Sequence edits to a minibinder against HpxZ

The target was the oxalurate catabolism protein HpxZ from an unclassified Streptomyces.

Target sequence: MAADVPAHAPSARINHPDVVAEVTALADAYEAALTGNDIPVLDALFWDGPHTVRLGATEELFGAEEIAAFRRGRPAAGLDRTRTRIEVTTFGTDFAVTTTVFVRAGVPGVGRQSQTWVRLPEGWRVVAAHVSQRPGAGTDRPAPVSPHPPVPVPPSCAQPPRVYAPDHPTDEQGTRP

Starting binder sequence: SREENAEKGAYGFLQYLKRSFSPRTAARIVRKTLAKVSKSGAYRRSAKVRKAYDEVLAKARAQ

Predicted structure:
Amino acid sequence: MAADVPAHAPSARINHPDVVAEVTALADAYEAALTGNDIPVLDALFWDGPHTVRLGATEELFGAEEIAAFRRGRPAAGLDRTRTRIEVTTFGTDFAVTTTVFVRAGVPGVGRQSQTWVRLPEGWRVVAAHVSQRPGAGTDRPAPVSPHPPVPVPPSCAQPPRVYAPDHPTDEQGTRP
Amino acid sequence: SREENAEKGAYGFLQYLKRSFSPRTAARIVRKTLAKVSKSGAYRRSAKVRKAYDEVLAKARAQ
């Protein structure tokens, strides 16, 4: 049996629905910015410091400056992709991992991207990212035959919260009474 | 299209800020982001995106 974290302690909860919804929305914003090649938004979602790491299929980038320079030099062509799976896992309120599997038209095989997110004072940021490509035909793993869509929504983790909570400490104080 | 996706990305980022922070704090974070975005990307090319940024800033001033 794994050691239990009390379910009623939101700061310690694995996959608290509010936290999962928050990170999922950011993963979706990242995906849209990527496929739109909106470099400034992509950079804003990454931790702006010397310890941020991004490993790509053909490059290794250390620090926000290397990552930003790489994005500026990267061709816009070939960025379109379709996610076929997304997994979001959160630990407490300040740490998360997102993992996607994706395909690109005309490219054999599948891409995989894992991103580690940390809640910083300015909000959630990617602190580590890894993108890889698995080759297509010729793998030992047979493709599953399924009539269902290949993009699983992470149903237990992706529920948006019904309760609005972001203003609890600063509930419209000061200037408008 | 690529432009539509860039707009979605910017909107998603701004909606996250609006949900997660008070209007004053969201505006402070947006002002830091504007230093990165003001000259390129969807902000530069899209009046809709510029308006969305302006709405976050305006909400803070109404506080």

All structures and binding effects described here were predicted by computation, not measured in a laboratory.

Step 1. The binder received Asn5→Ala and Lys18→Asp. In the first helix, Asn5 had hydrogen-bonded to target Thr35, while Lys18 had no stable target contact. With these edits in place, the binder was predicted to fall far short of the starting design. No reliable binding mode emerged. Alanine cannot form a side-chain hydrogen bond, a plausible cause, although the charge reversal may also have mattered.

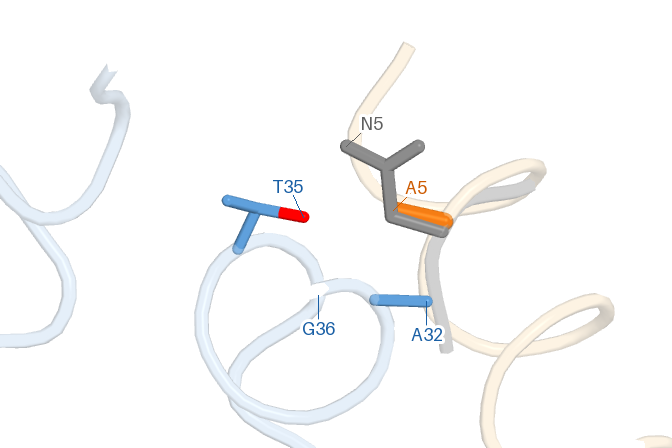
Asn5→Ala near target Ala32, Thr35 and Gly36, with the old side chain in gray, the new one in orange and target residues in blue. Each close-up shows one of several predicted models, with close polar atoms joined by dashes; some don't hold up in repeat predictions, and the text doesn't count them.

Step 2. The edits were Lys8→Arg and Lys39→Glu. Lys8 had grazed target Ala32, and Lys39, in the second helix, had no lasting contact. Computational scoring placed the variant far above the starting design, and both edits were kept. Arg8 remained peripheral, but Glu39 packed on target Pro40, which binder Val37 released. Binder Thr33 and Ser40 gained hydrogen bonds to target Arg125 and Asp38, and binder Phe13 reached target Leu26. Better seating of the second helix may explain the gain.

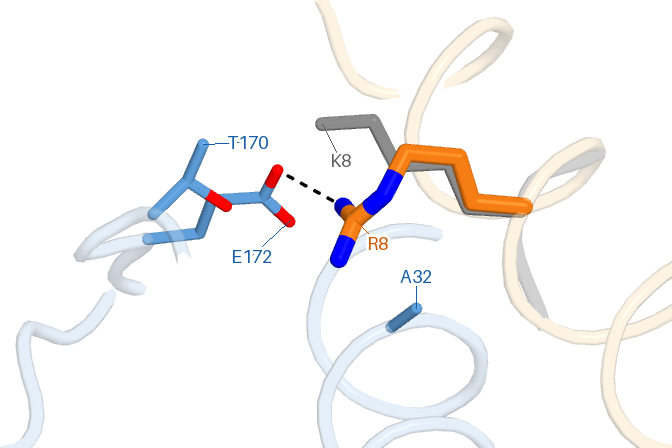
Lys8→Arg with target Ala32, Thr170 and Glu172.

Step 3. Asn5→Leu, Leu17→Tyr and Glu39→Tyr were combined. The original residues had, respectively, bonded to target Thr35, brushed target Glu122 and rested on target Pro40. The result was much weaker predicted binding. The binder could not be placed with confidence. Leucine resembles asparagine in size but lacks its amide, again pointing to the Thr35 bond, though either bulky tyrosine could have contributed.

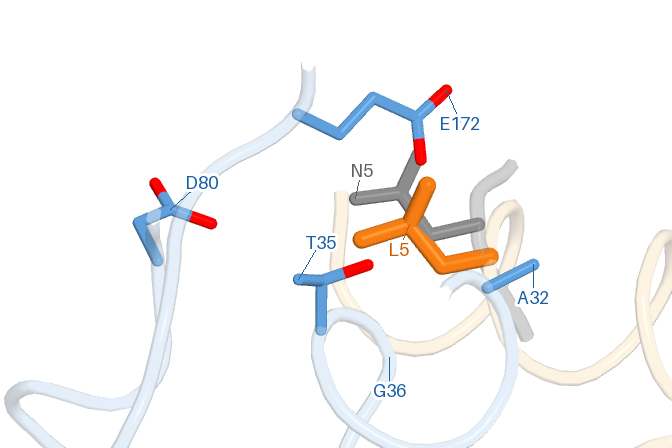
Asn5→Leu overlaid on the earlier pose, with target Ala32, Thr35 and Gly36.

Step 4. Glu39→Ser and Ser40→Asn altered the end of the second helix and the following loop. Both residues had packed on target Pro40, and Ser40 had hydrogen-bonded to target Asp38. So edited, the binder was predicted to underperform the best design so far by a wide margin. Its position became uncertain. Serine may have covered the proline poorly, or the longer asparagine may not have suited a bond made by a compact hydroxyl.

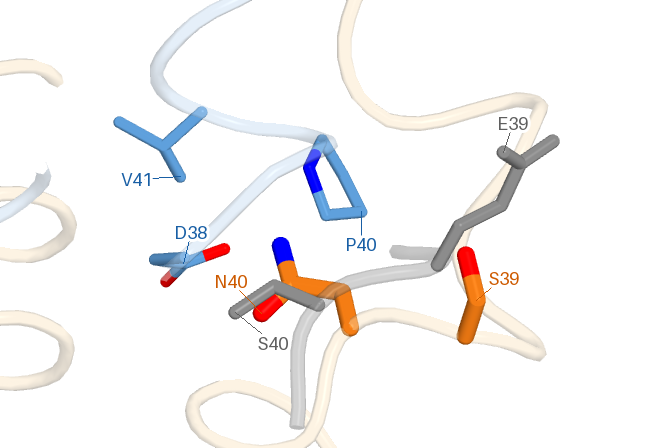
Ser40→Asn and Glu39→Ser overlaid on the earlier pose, with target Asp38, Pro40 and Val41.

Step 5. Arg8→Trp and Ile29→Tyr replaced residues that had lightly touched target Ala32 and packed on target Glu122, respectively. Scoring of the model put this pair far below the best design so far. The binder shifted: Trp8 found no stable partner, Tyr29 only skimmed target Leu45, and binder Phe13 left target Leu26. One or both rings probably disturbed the fit without supplying useful packing.

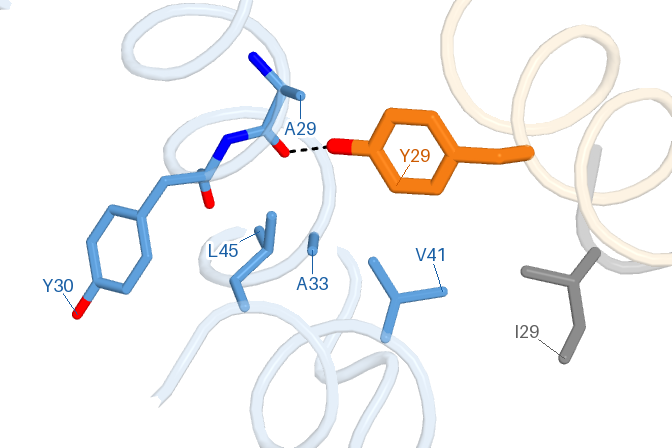
Ile29→Tyr, with the old binder overlaid on the new pose, near target Ala29, Val41 and Leu45.

Step 6. Asn5→Arg and Glu39→Leu changed the residues that had met target Thr35 and Pro40. They produced much weaker modelled binding. No dependable arrangement of the complex was found. Arginine can donate hydrogen bonds, but its length may have prevented it from reproducing asparagine's short-range interaction. The leucine's effect could not be separated.

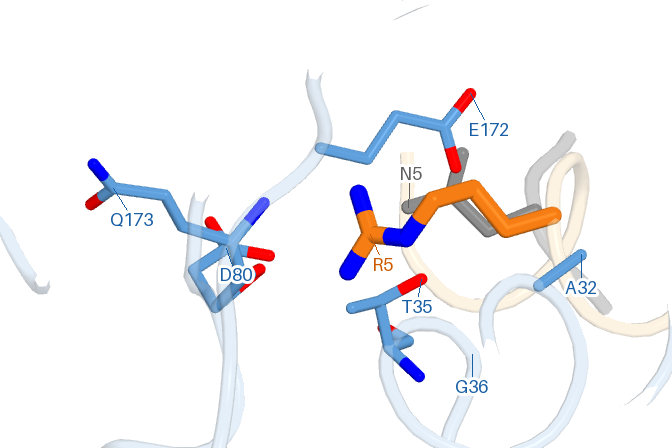
Asn5→Arg overlaid on the earlier pose, with target Thr35, Gly36 and Asp80.

Step 7. The binder received Ser22→Ala, at a loop position without a persistent contact, and Ile29→Lys, where isoleucine had packed on target Glu122. It was predicted to outperform the best design so far, and both edits were carried forward. Ala22 formed a backbone-to-backbone hydrogen bond with target Pro121, Lys29 retained the Glu122 packing, and binder Ala26 settled against both target residues. Closer pairing of the two loops was a likely reason. Lysine's charge may also have suited the glutamate, although no salt bridge appeared.

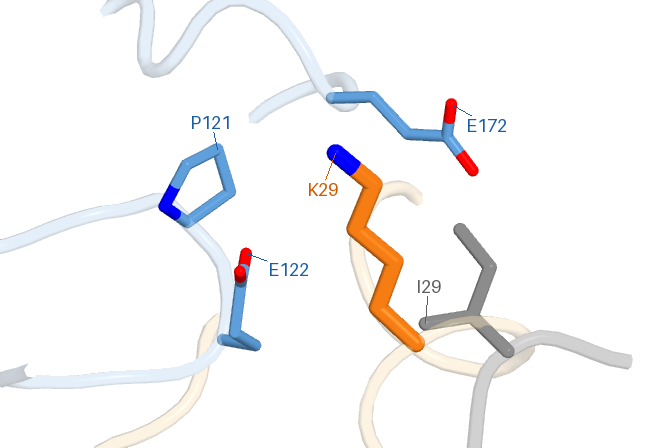
Ile29→Lys with target Pro121, Glu122 and Glu172.

Step 8. Phe21→His and Val30→Tyr replaced a loop residue and a second-helix residue that had both leaned on target Glu122. The computed ranking placed the variant far below the best design so far. It had no well-defined pose. Tyrosine may have crowded the target loop, or histidine may have weakened the binder's hydrophobic packing.

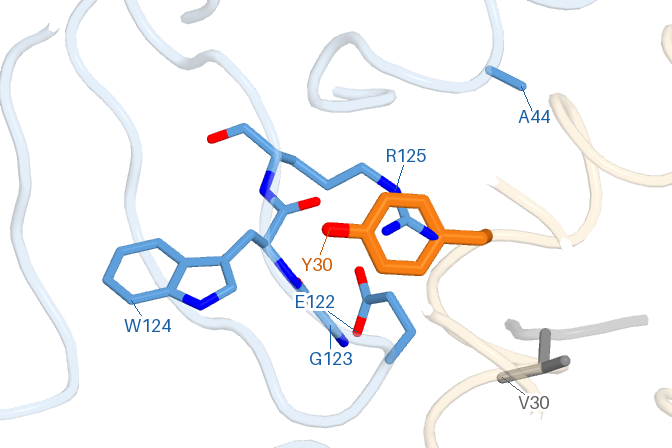
Val30→Tyr overlaid on the earlier pose, with target Glu122, Trp124 and Arg125.

Step 9. The edits were Arg2→Asn, Arg8→Lys and Ala10→Asp. Arg2 had packed on target Gly36 and Asn37 and hydrogen-bonded to the backbone of target Ala76. Arg8 had rested on target Ala32, and Ala10 had grazed target Asp38 and Val41. Much weaker binding was predicted. Asn2 kept only Gly36, Lys8 loosened from Ala32, and Asp10 packed on Val41 but brought its negative charge close to Asp38. Binder Ser40 lost its bond to that same aspartate. Charge repulsion and the shortened reach at position 2 were both plausible causes.

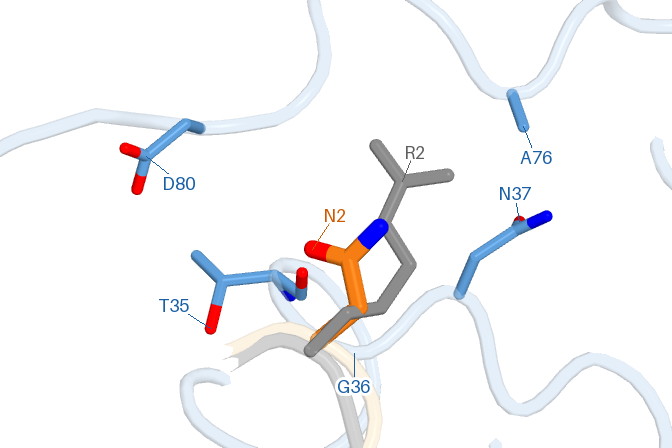
Arg2→Asn with target Gly36, Asn37 and Ala76.

Step 10. Asn5→Leu was paired with Ala10→Lys, changing the partner of target Thr35 and a marginal neighbour of target Asp38 and Val41. With these edits, the binder was expected to perform far worse than the best design so far. No credible pose was obtained. Any attraction between lysine and Asp38 apparently could not offset the missing amide, or lysine was itself too large.

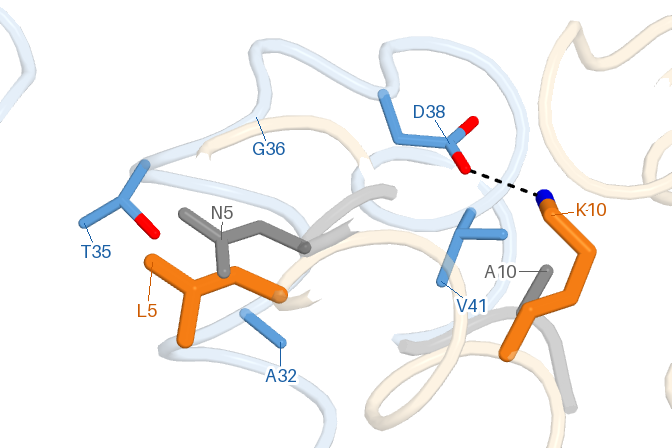
Asn5→Leu and Ala10→Lys with target Thr35, Asp38 and Val41.

Step 11. Arg8→Asp and Phe21→Met replaced residues lying against target Ala32 and Glu122. Computational scoring placed the variant about level with the best design so far, which was retained. Asp8 only brushed Ala32, Met21 had no stable contact, and binder Ala26 and Val30 withdrew from the target loop. These contacts seemed dispensable, and the tolerated charge reversal suggested that position 8 was peripheral.

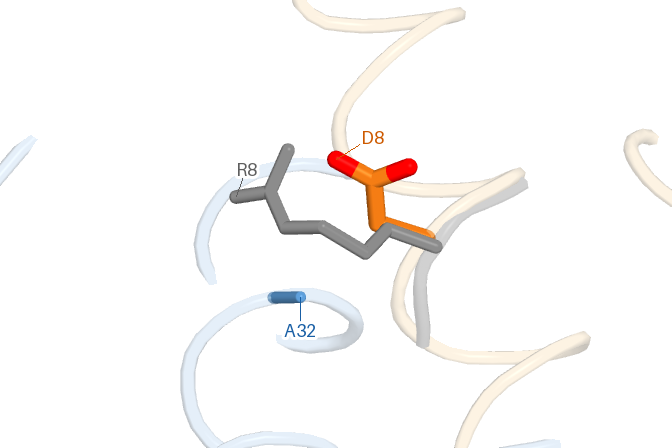
Arg8→Asp with target Ala32.

Step 12. The edits were Arg2→Leu and Ala42→Leu. Arg2 had engaged target Gly36, Asn37 and the Ala76 backbone, while Ala42, in the third helix, had skimmed target Asp38. The pair produced much weaker predicted binding. Leu2 retained only Gly36, and Leu42 gained nothing. Binder Tyr16 acquired a hydrogen bond to target Glu22, but binder Lys32 lost its salt bridge with target Asp48. Leucine's inability to bond to Ala76 probably contributed.

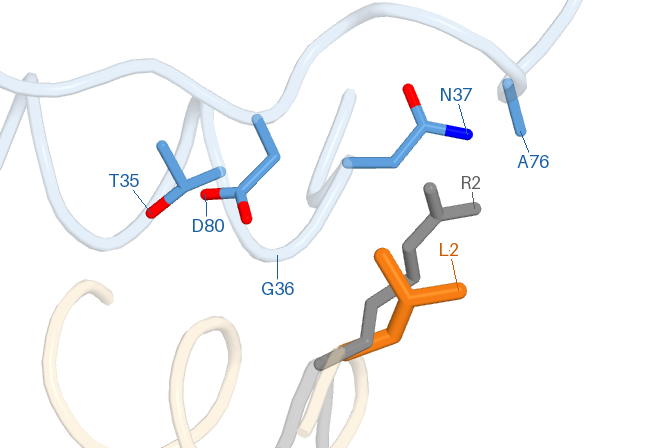
Arg2→Leu with target Gly36, Asn37 and Ala76.

Step 13. Ser20→His and Lys32→His replaced binder residues that had formed a hydrogen bond with target Glu22 and a salt bridge with target Asp48. The edited binder was predicted to trail the best design so far badly. It moved on the target, His20 made only glancing contacts, His32 made no steady ones, and binder Arg2 lost its bond to target Ala76. Histidine, bulkier than serine and shorter and usually less charged than lysine, apparently substituted poorly at one or both sites.

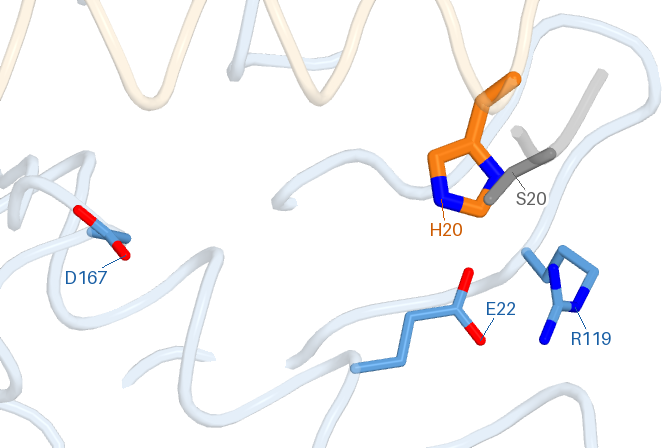
Ser20→His with target Glu22, Arg119 and Asp167.

Step 14. Phe13→Met, Ala26→Gly and Val30→Glu were introduced together. Phe13 had packed on target Leu26, Ala44 and Leu45, Ala26 on target Pro121 and Glu122, and Val30 on Glu122. The prediction ranked this variant far below the best design so far. Its placement was unresolved. Losing the ring from a hydrophobic patch, loosening the loop and putting an acid near Glu122 could each have been responsible.

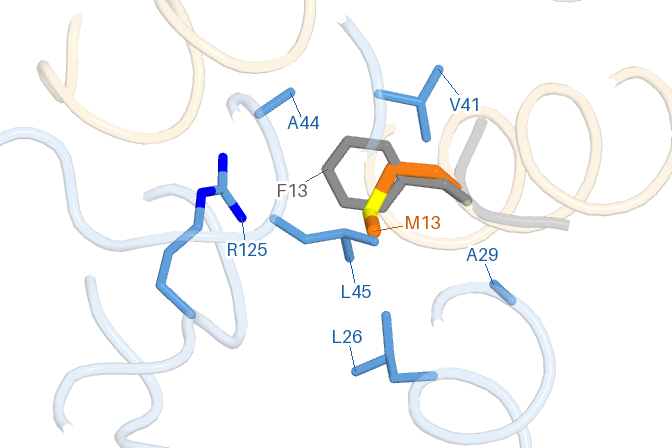
Phe13→Met overlaid on the earlier pose, with target Leu26, Ala44 and Leu45.

Step 15. Lys29→Gly and Glu39→Lys changed residues that had packed on target Glu122 and Pro40. Predicted binding was essentially unaltered, and the edits were not kept. Gly29 scarcely reached Glu122, while Lys39 still covered Pro40, suggesting that a long side chain of either charge could serve there. The salt bridge from binder Lys32 to target Asp48 disappeared without evident cost. The contacts thus left the gain in step 2 partly unexplained.

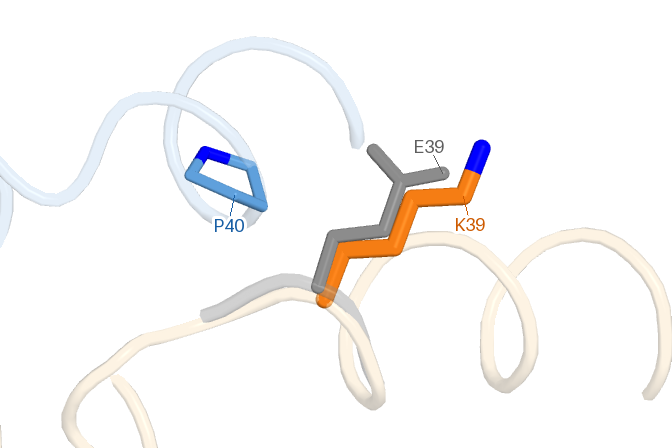
Glu39→Lys with target Pro40.

Step 16. The binder received Arg19→Lys, Ala26→Ser and Asp54→Asn. Only Ala26 had consistently touched the target, at Pro121 and Glu122. With these edits in place, the binder was predicted to surpass the best design so far, and all three were adopted. Ser26 packed on Pro121 and formed a backbone-to-backbone hydrogen bond with it, while Lys19 and Asn54 stayed out of contact. Serine may have favored a suitable loop conformation, although indirect effects of the other edits could not be excluded.

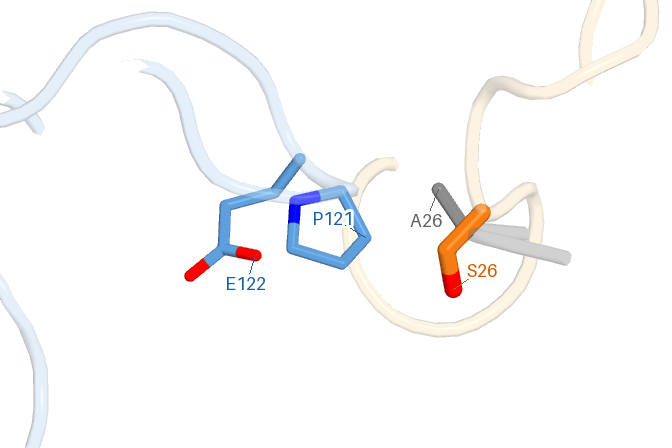
Ala26→Ser with target Pro121 and Glu122.

Step 17. Arg2→Gln was combined with Lys29→Gly. Arg2 had packed on target Gly36 and bonded to the backbone of target Ala76, and Lys29 had rested on target Glu122. Computed scoring put the variant roughly level with the best design so far, which stayed unchanged. Gln2 preserved arginine's contacts, while Gly29 again made little contact. Position 2 therefore seemed to need reach and hydrogen bonding more than charge.

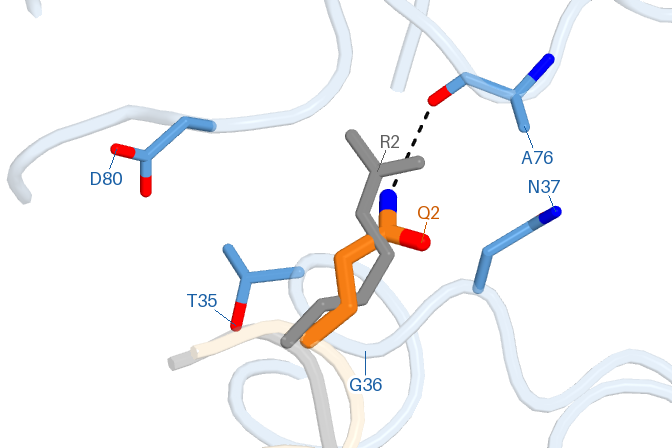
Arg2→Gln with target Gly36, Asn37 and Ala76.

Step 18. The edits were Arg2→Tyr, Ala10→Gly and Lys36→Val. Arg2 had contacted target Gly36 and Ala76, and Ala10 had grazed target Asp38 and Val41. Lys36 had packed on target Ala44 and formed a salt bridge with target Asp48. The combination produced weaker predicted binding and was not kept. Tyr2 retained only Gly36, Gly10 brushed Val41, and Val36 touched target Pro40 in place of lysine's partners. The lost polar interactions, and perhaps glycine's tendency to destabilize helices, could account for the decline.

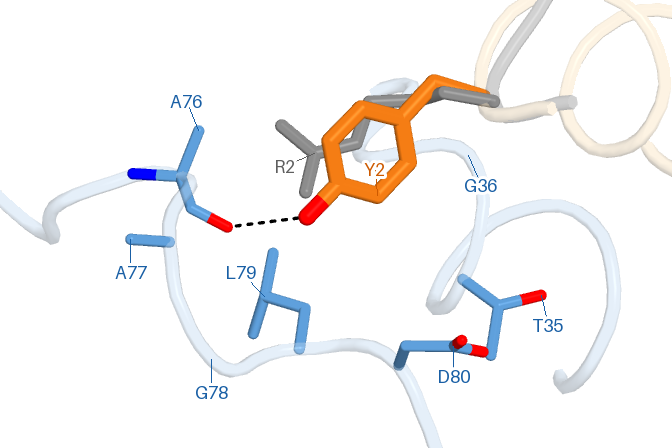
Arg2→Tyr with target Gly36, Ala76 and Asp80.

The best design overall came from step 16 and carried Lys8→Arg, Arg19→Lys, Ser22→Ala, Ala26→Ser, Ile29→Lys, Lys39→Glu and Asp54→Asn. It was predicted to bind far better than the starting design, with a confidently modelled interface.

Final binder sequence: SREENAERGAYGFLQYLKKSFAPRTSARKVRKTLAKVSESGAYRRSAKVRKAYNEVLAKARAQ

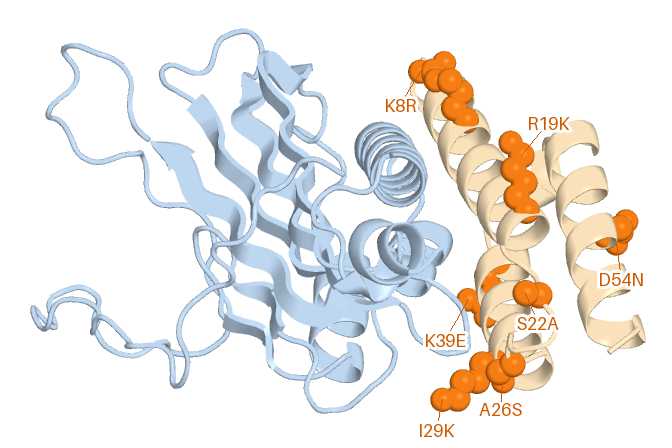
The final complex, with the target in pale blue, the binder in pale orange and side chains that differ from the start as orange spheres.

Because edits were always made in groups, the preferences of single positions remained inferences. On the binder's first helix, the predictions favored a long hydrogen-bond donor (Arg or Gln) at position 2 for the target Ala76 backbone, Asn5 for target Thr35, and a small Ala10 beside target Asp38. Binder Phe13 covered the hydrophobic patch of target Leu26, Ala44 and Leu45. Binder Tyr16, never edited, packed around target Leu26 and bonded to the backbone of target Trp124.

Further along the binder, the predictions favored Ser20 near target Glu22 and a loop bearing Ala22 and Ser26, able to pair its backbone with target Pro121. Binder Thr33, Lys36 and Ser40 supplied polar partners for target Arg125, Asp48 and Asp38, and a long Glu or Lys at position 39 covered target Pro40. Binder positions 8 and 29 tolerated varied non-aromatic residues. The predictions argued against replacing binder Asn5, shortening position 2 or making it hydrophobic, placing acids near target Asp38 or Glu122, and adding large rings at binder positions 8, 29, 30 or 39.